# Design review: a 90-residue minibinder against a Knr4/Smi1-like domain

The target is a Knr4/Smi1-like domain-containing protein from Pseudomonadota, and the sequence shown may be one domain of it.

Target sequence: MFIPNGKADLQSIINFEHEFHFQIPDDYRKFLQDSNGGACKNSQIKSQELGDLLIDYLFGLDGVDELNLRFWKNELKSEIPQDSLIIGSDSGGGFLLLCLEEGLEGIYYYDHSYLFESSSDTRNTYFIFSTFHELYLELKK

Starting binder sequence: MIEDFEELLRRYEDIIEREVARFFRFFGLDPDEDVEVKIKEYKRFLHIIYRVRHGDDDYYILFMLFPRSLKVSFKRGRKVYYSNRYDIRR

This is the structural model for those sequences.
């Protein structure tokens, strides 16, 4: 079950794009206009490499504190590519990353866990969907 | 901006203590085992990770402390077994 936050107006989306110097895809823009993020209840995503991911939130432009897109873009600025957005979270401390870089576009899982890892644990980003729409359809099942 | 992480920890200390106790009970771990703790400070939240190595497995409790909420999860290896969010906005 998905519980939307509300609706973002077009000007808010344009301001966000100008602030961070990128253009979001049309399917994600429509999602922000229609729902502007929201809570995910019992929303599982199956990943070939990671197994089951339980997504708990999609962030929006008007969210309070850590439910806001700007919060994570600013807080994790040094850890993620400039042409990407943290757009949601799972229950285990990881994130959904929307990559906007040409040739790498898509939805990725970013394992933000600060695990006490050996030197060989360097992979923290995993491709899961080509588009936001695919992610959204999976979350609604 | 969080300028006093000691105050943030004090704000959540009862929840943290309870969730840590739940973690050891949930996985059947001995509270006297060595616990490794890693803390990373961000501008607006604190990330705390506990690790207990037992047998062939690593067990984790992950806290994210925000000004008005706390998120916690329990993991064995990469798999999440429990998660919760506390909202203290008042």
């Amino acid at each position: 079950m998905f519980i939307p936050n509300g609706k973002a107006d077009l000007q808010s989306i344009i301001n966000f794009e100008h602030e961070f110097h990128f253009q979001i895809p049309d399917d994600y823009r429509k999602f922000l206009q229609d729902s502007n993020g929201g809570a995910c209840k019992n929303s599982q995503i199956k990943s070939q490499e990671l197994g089951d991911l339980l997504i708990d939130y999609l962030f929006g432009l008007d969210g309070v504190d850590e439910l806001n897109l700007r919060f994570w873009k600013n807080e994790l600025k040094s850890e993620i590519p400039q042409d990407s957005l943290i757009i949601g979270s799972d229950s285990g401390g990881g994130f959904l990353l929307l990559c906007l870089e040409e040739g790498l576009e898509g939805i990725y899982y970013y394992d933000h866990s600060y695990l006490f890892e050996s030197s060989s644990d360097t992979r923290n980003t995993y491709f899961i969907f080509s588009t936001f729409h695919e992610l959204y359809l999976e979350l609604k099942k | 901006m969080i300028e006093d992480f000691e105050e943030l920890l004090r704000r959540y200390e009862d929840i943290i203590e309870r969730e840590v106790a739940r973690f050891f009970r949930f996985f059947g771990l001995d509270p006297d085992e060595d616990v490794e703790v890693k803390i990373k400070e961000y501008k607006r939240f604190l990330h705390i990770i506990y690790r207990v190595r037992h047998g062939d497995d690593d067990y984790y409790i992950l806290f994210m402390l925000f000004p008005r909420s706390l998120k916690v999860s329990f993991k064995r290896g990469r798999k999440v077994y429990y998660s919760n969010r506390y909202d203290i906005r008042r």

Nothing here was measured in a lab: the structures are computed, and each effect is called from how a structure prediction model rates the interface.

## Step 1: Y to Q at position 60

The first change is Y to Q at position 60, on the binder's third strand. In the starting design, Y60 only grazes the target's F116 and E117.

This change is likely a wash, so the starting design remains the running best. In the model, Q60 rests against the target's L115 instead. Elsewhere, the binder's I49 gains contact with S113, while R78 loses a hydrogen bond to Y126. The original tyrosine has only a light hold on the target, which may be why a smaller polar side chain can replace it at no predicted cost.

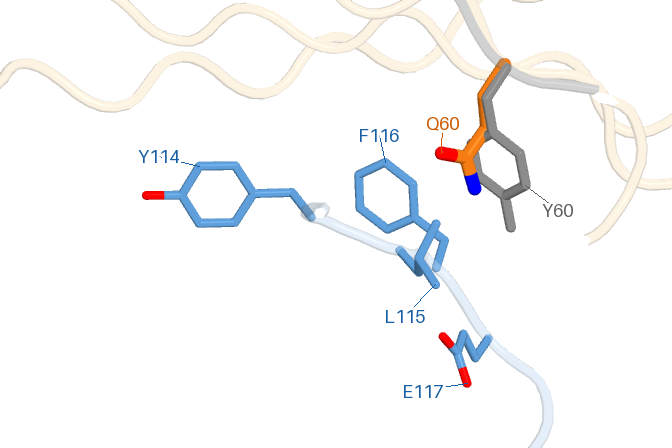
Close-up of Y60Q, with the old side chain in gray, the new one in orange and the target's Y114, L115, F116 and E117 in blue. These views use one predicted model apiece and draw its polar contacts as dashes; the text counts only contacts that most of the models share.

## Step 2: S to V at position 69

Next comes S to V at position 69, at the start of the binder's fourth strand. S69 makes a hydrogen bond to the target's E66, a negatively charged residue.

Against the running best, this change is predicted to leave a poorer binder, so S69 stays. V69 keeps only a slight contact with E66. There are gains elsewhere: I49 meets S113, S73 meets G92, and K75 forms a salt bridge with D111. K71, however, no longer lies against S91. The likely reason for the setback is polarity: valine's side chain cannot hydrogen-bond, so E66 loses a polar partner. The gains elsewhere do not appear to make up for it.

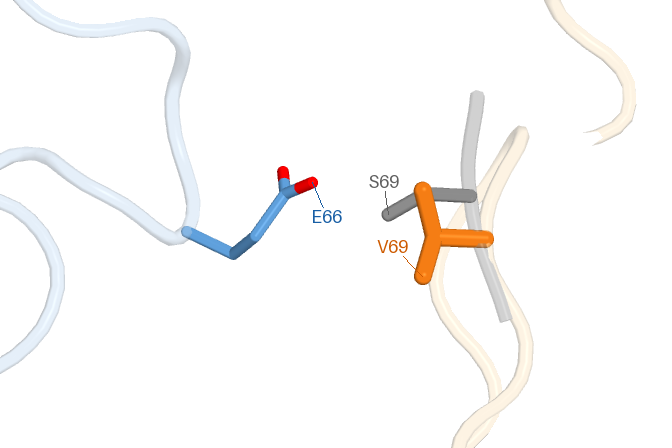
Close-up of S69V beside the target's E66.

## Step 3: R to L at position 89

This step tries R to L at position 89, in the loop near the binder's C-terminus. R89 has no steady contact with the target.

Our calculations indicate that the change is neutral toward complex formation, and the running best is unchanged. L89 has no steady contact either. A position that does not engage the target probably has little direct influence on binding, even when a charged side chain becomes a greasy one.

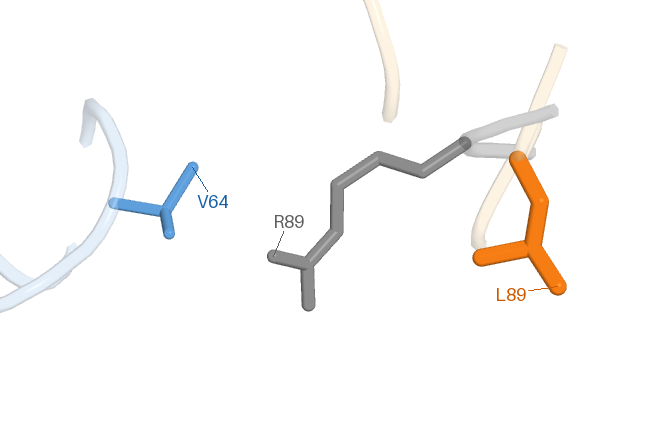
Close-up of R89L, with the target's V64 drawn.

## Step 4: R to V at position 85

The change is R to V at position 85, on the binder's fifth strand. R85 lies against the target's E66 and forms a salt bridge with it.

With this change made, the binder is predicted to grip the target about as tightly as the running best does, and R85 is kept. V85 has no steady contact with the target, so both the salt bridge and the packing disappear. The contacts alone do not explain why this costs nothing. One inference is that this salt bridge contributes little to the predicted binding, despite its opposite charges.

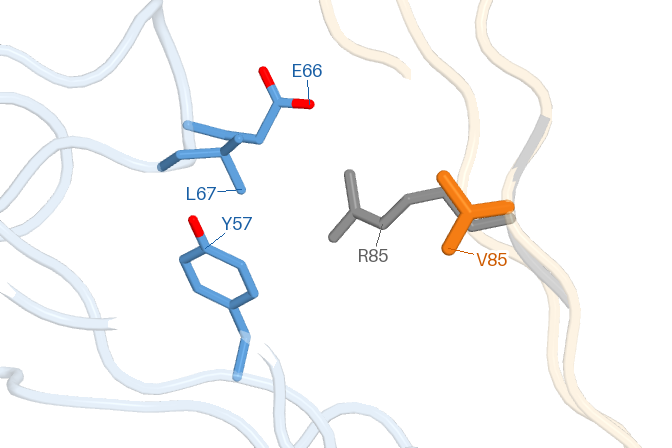
Close-up of R85V, with the target's Y57, E66 and L67 drawn.

## Step 5: F to M at position 66

Here F becomes M at position 66, on the third strand. F66 lies against the target's E66, F71 and W72. The shared number is a coincidence: one residue 66 belongs to the binder, the other to the target.

If this change is made, predicted binding is likely to be comparable, so F66 stays in the running best. M66 keeps its contacts with E66 and W72 but gives up F71. K38 gains a hydrogen bond to the backbone of L115, K40 meets L115, and F45 reaches L76. In exchange, K71 loses S91 and R85 loses its salt bridge with E66. Methionine is also large and hydrophobic, which probably lets it fill much of the same role.

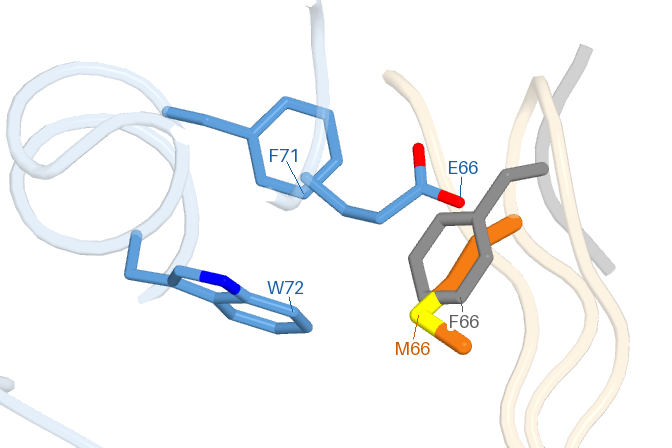
Close-up of F66M against the target's E66, F71 and W72.

## Step 6: F to W at position 45

This step makes F into W at position 45, in the loop between the binder's first two strands. F45 rests against the target's F71, W72 and E75.

The change is likely an improvement in predicted binding, and W45 is carried forward into a new running best. W45 keeps all three contacts and adds H112. Nearby, K40 now lies against L115. Tryptophan is a larger aromatic than phenylalanine, so the probable benefit is that it covers more of this partly aromatic patch without giving anything up.

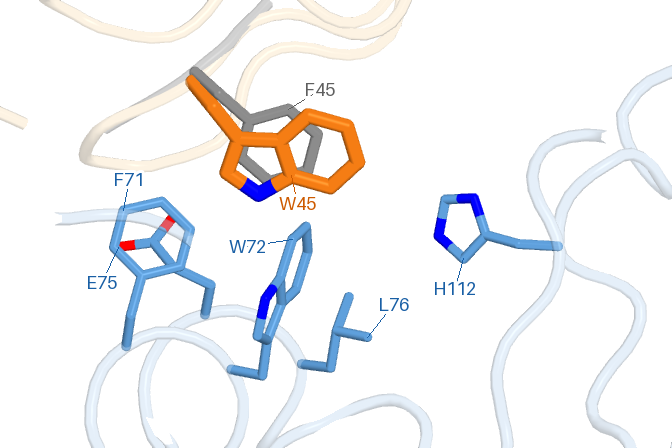
Close-up of F45W, with the target's F71, W72, E75, L76 and H112 drawn.

## Step 7: R to Q at position 51

With W45 in place, R becomes Q at position 51, on the second strand. R51 lies against the target's F116.

Against the running best, this change is predicted to leave an unchanged binder, so R51 stays. Q51 makes no steady contact with the target. Glutamine is shorter and uncharged, which fits the loss of reach. The contact with F116 seems dispensable in this prediction.

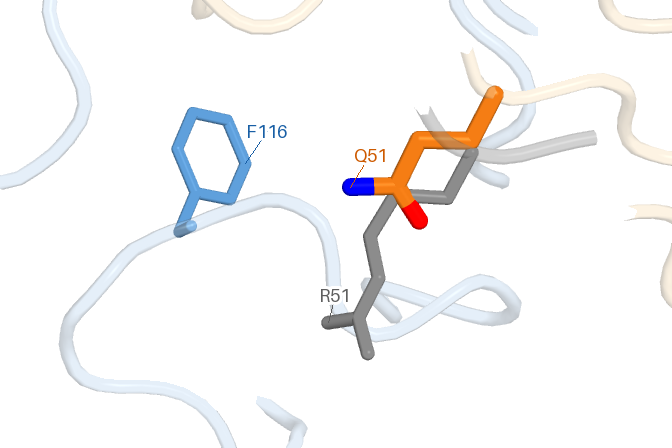
Close-up of R51Q near the target's F116.

## Step 8: P to D at position 67

The change is P to D at position 67, in the loop after the third strand. P67 has only a slight contact with the target's D65.

Our calculations indicate that this is neutral toward complex formation, and P67 is retained. D67 places a second negative charge close to D65, and the binder's D58 also comes near the like-charged E117. K75 trades its hydrogen bond to the backbone of G92 for a salt bridge with D111, and V80 meets G92. Like charges usually repel, so a penalty might be expected. The contacts do not settle why none appears, though the new salt bridge may offset some of it.

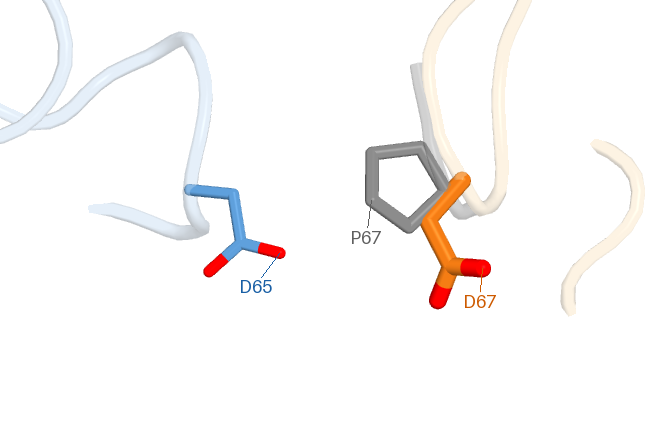
Close-up of P67D beside the target's D65.

## Step 9: K to A at position 40

Now K becomes A at position 40, on the first strand. In the running best, K40 rests against the target's L115.

Once this is done, the binder is expected to grip the target about as tightly as before, and K40 is kept. A40 is much shorter and only brushes L115. The lysine's contact there is probably a minor one, since removing most of the side chain has no clear predicted effect.

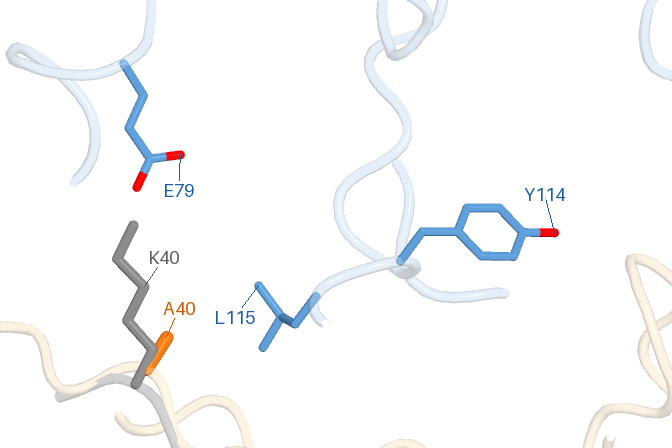
Close-up of K40A, with the target's E79, Y114 and L115 drawn.

## Step 10: R to S at position 44

This step changes R to S at position 44, in the same loop as W45. R44 forms a salt bridge with the target's D65, lies against F71 and E75, and hydrogen-bonds to E75 through its own backbone.

If the change is made, predicted binding is likely to be comparable, so the running best keeps R44. S44 loses the salt bridge but stays against F71. The backbone hydrogen bond to E75 survives, and the serine side chain adds another to the same residue. These remaining polar links may compensate for the lost charge pairing.

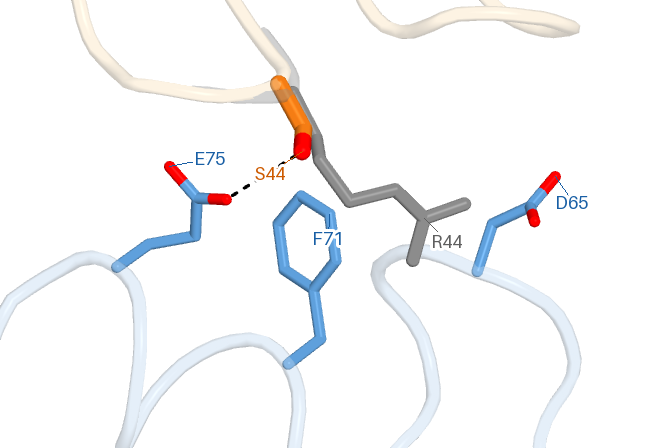
Close-up of R44S, with the target's D65, F71 and E75 drawn.

## Step 11: K to F at position 38

The change is K to F at position 38, on the first strand. K38 lies against the target's L115 and F116.

This is likely a wash in predicted binding, and K38 stays. F38 touches the same two residues. Elsewhere, G77 gains a backbone hydrogen bond to Y114, and R78 comes to rest against Y114. An aromatic suits a hydrophobic surface, but the lysine already covers the same pair, which may leave little to gain.

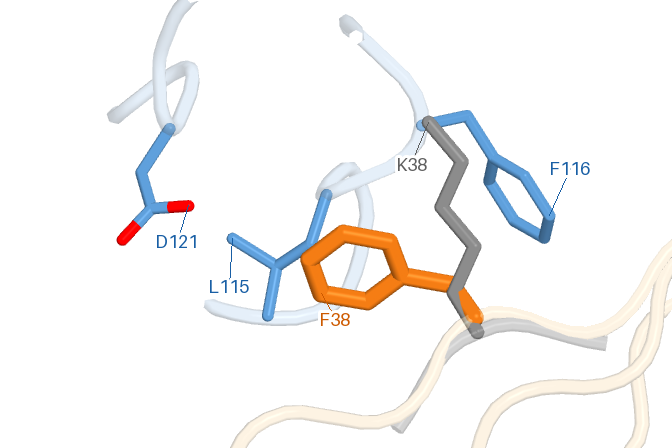
Close-up of K38F, with the target's L115, F116 and D121 drawn.

## Step 12: H to K at position 47

Here H becomes K at position 47, at the start of the second strand. H47 lies against the target's H112 and hydrogen-bonds to it.

Against the running best, this change is predicted to leave a better binder. K47 is therefore carried forward alongside W45. K47 keeps both interactions with H112, adds a hydrogen bond to that residue's backbone, and reaches L115. Around it, I49 meets Y114, G77 gains a backbone hydrogen bond to Y114, and R85 meets Y57. Lysine's longer, flexible side chain is the likely source of the extra reach, though the changes around it may also contribute.

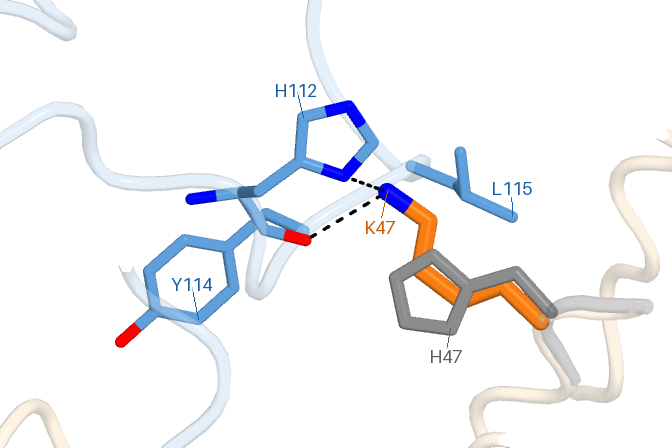
Close-up of H47K, with the target's H112, Y114 and L115 drawn.

## Step 13: Y to Q at position 60, with W45 and K47 present

Y to Q at position 60 is tried again, now in a different setting. In the current running best, Y60 rests against the target's Y114.

Our calculations indicate that the change is again neutral toward complex formation, so Y60 is kept. Q60 hydrogen-bonds to the backbone of S113. W45 gains a hydrogen bond to E75, while E36 and K38 lose F116 and K47 loses its packing against H112. Swapping an aromatic contact for a polar one may roughly balance out at this position.

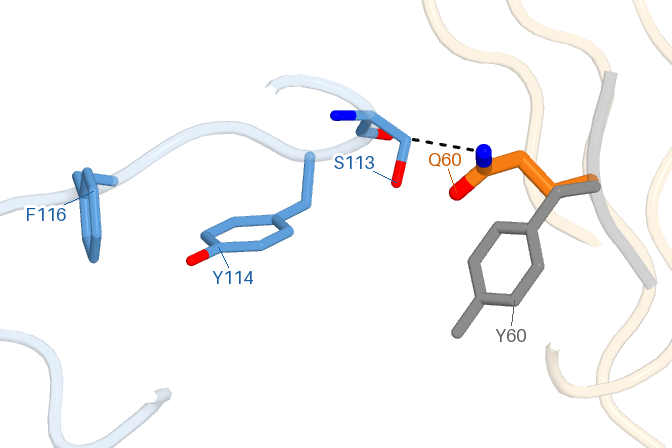
Close-up of Y60Q in the updated design, with the target's S113, Y114 and F116 drawn.

## Step 14: R to Y at position 68

This step makes R into Y at position 68, in the loop leading to the fourth strand. R68 forms a salt bridge with the target's D65.

With Y68, the binder is predicted to grip the target about as tightly as the running best does, and R68 stays. Y68 has only a faint contact with D65. However, R89 now forms a salt bridge with D65, and W45 hydrogen-bonds to E75. K71 loses its hydrogen bond to S89. A second arginine taking over the charge pairing may explain why the loss goes unpunished.

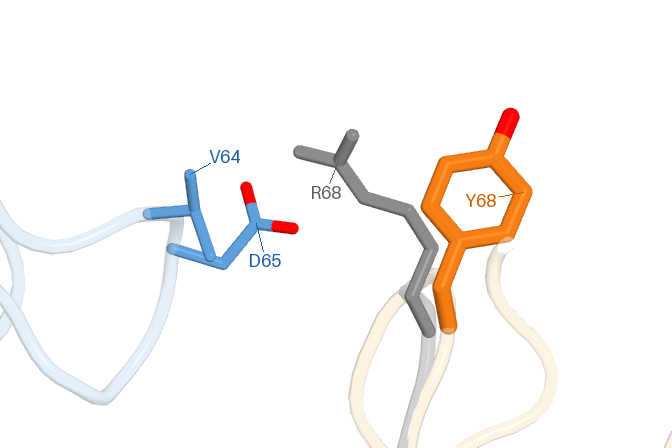
Close-up of R68Y, with the target's V64 and D65 drawn.

## Step 15: K to R at position 40

Position 40 returns with K to R. K40 still rests against the target's L115.

If this change is made, predicted binding is likely to be comparable, and K40 remains. R40 keeps L115 and adds a salt bridge with E79, while K71 loses its hydrogen bond to S89. As the alanine at this position also made no clear difference, the side chain here probably has little influence, with or without a charge partner.

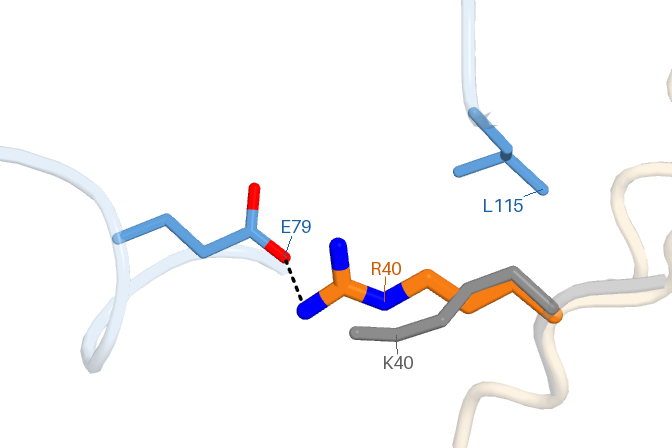
Close-up of K40R, with the target's E79 and L115 drawn.

## Step 16: K to E at position 43

The change is K to E at position 43, in the loop beside R44. K43 hydrogen-bonds to the target's E75 through its backbone.

This reversal of charge is likely a wash in predicted binding, so K43 is kept. E43 holds the same backbone hydrogen bond, although its side chain now sits near the like-charged E75. K71 again loses S89. Because the main link does not depend on the side chain, its identity may matter less here.

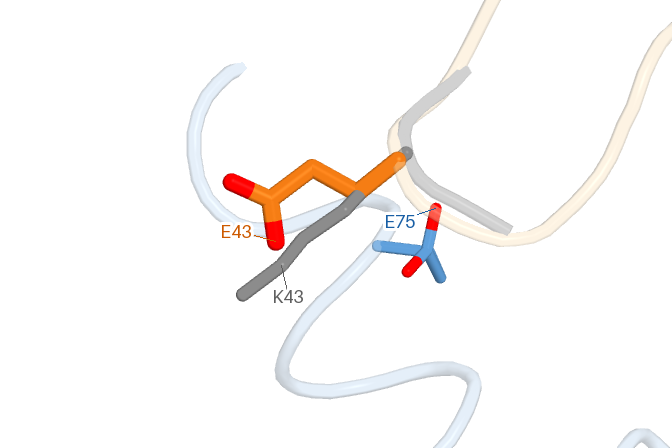
Close-up of K43E beside the target's E75.

## Step 17: K to R at position 75

K now becomes R at position 75, towards the end of the fourth strand. K75 hydrogen-bonds to the target's S113 and to the backbone of G92, and also lies against S113.

Against the running best, this change is predicted to leave an unchanged binder, and K75 stays. R75 keeps only light contact with S113 and Y114. Y60 and G77 both lose their links to Y114. The positive charge is retained, but that does not explain why so many lost contacts have no clear effect.

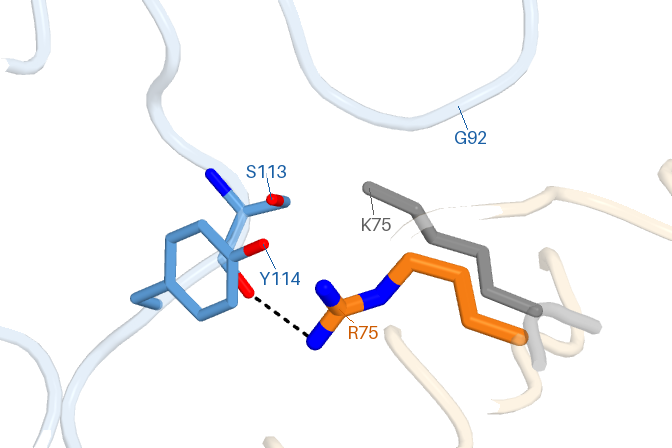
Close-up of K75R, with the target's G92, S113 and Y114 drawn.

## Step 18: K to V at position 71

This step changes K to V at position 71, in the fourth strand. K71 forms a salt bridge with the target's D56 and hydrogen-bonds to S89 and to the backbone of D90.

Our calculations indicate that the change strongly disfavors complex formation, so K71 is retained. V71 makes no steady contact with the target. L62 also loses S113, and M64 loses G93. The likely reason is that valine is short and uncharged: it can neither pair with D56 nor replace the lysine's hydrogen bonds.

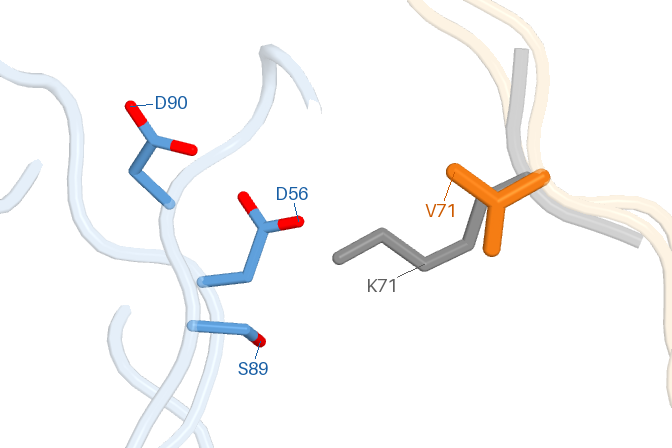
Close-up of K71V, with the target's D56, S89 and D90 drawn.

## Step 19: R to Y at position 51

Position 51 is revisited with R to Y. R51 rests against the target's F116.

Once the change is made, the binder is expected to grip the target about as tightly as the running best does, and R51 stays. Y51 also rests against F116. K40 and K47 lose L115, and K71 loses its hydrogen bond to S89. Since glutamine made no clear difference here either, this position seems tolerant of charge, size and aromaticity.

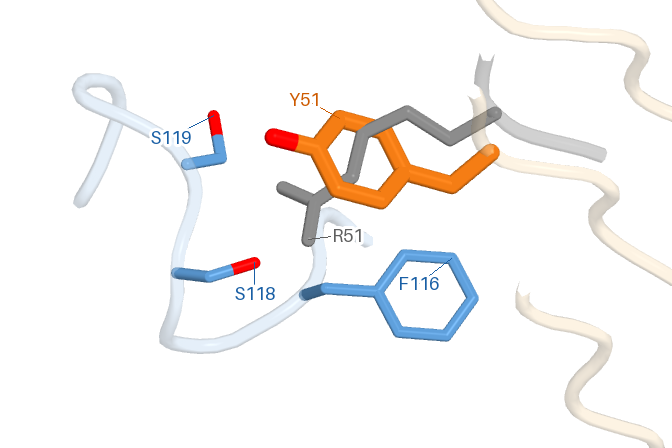
Close-up of R51Y, with the target's F116, S118 and S119 drawn.

## The overall best design

The overall best is the starting design with two changes, F to W at position 45 and H to K at position 47. Together they are predicted to make it a far better binder than the start.

Final binder sequence: MIEDFEELLRRYEDIIEREVARFFRFFGLDPDEDVEVKIKEYKRWLKIIYRVRHGDDDYYILFMLFPRSLKVSFKRGRKVYYSNRYDIRR

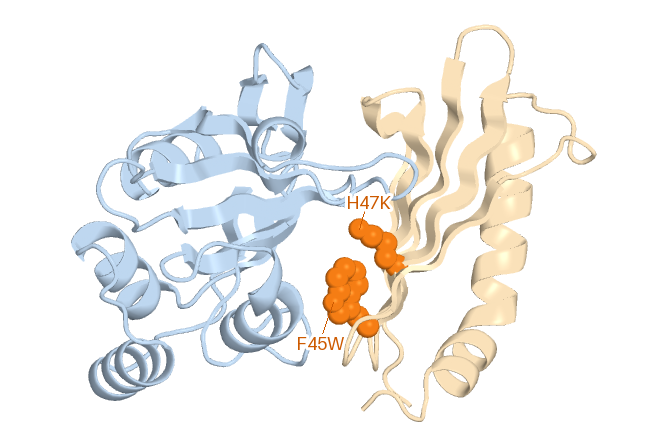
The whole final complex, with the target in pale blue, the binder in pale orange and the side chains that differ from the start as orange spheres.

## What this target wants from a binder

The predictions favor a positive charge at position 71, facing the target's D56, S89 and D90. Lysine serves well there, and valine is the most damaging change tried. Position 69 favors a small polar residue: serine can hydrogen-bond to E66, and valine cannot. Both results advise against putting a greasy side chain where the target offers charged or polar partners.

Position 45 favors a large aromatic, with tryptophan preferred over phenylalanine against F71, W72, E75 and H112. Position 47 favors a long side chain that can both hydrogen-bond and lie against its neighbors, and lysine is preferred over histidine near H112 and L115.

Other positions look forgiving to the changes tried. Positions 40, 51 and 60 each accept two tests without clear effect, the two at position 60 being the same change in different settings. Single changes at 38, 43, 44, 66, 67, 68, 75, 85 and 89 are also neutral. Several of these remove a salt bridge or add a nearby like charge, so counting charge pairs is a poor guide to the predicted outcome. Neutral results one at a time do not show that these changes can be combined safely.

Y42 and I49 also touch the target in the final model, but neither was varied, so their importance remains open. A sensible next design keeps K71, S69, W45 and K47, and explores the tolerant positions around them.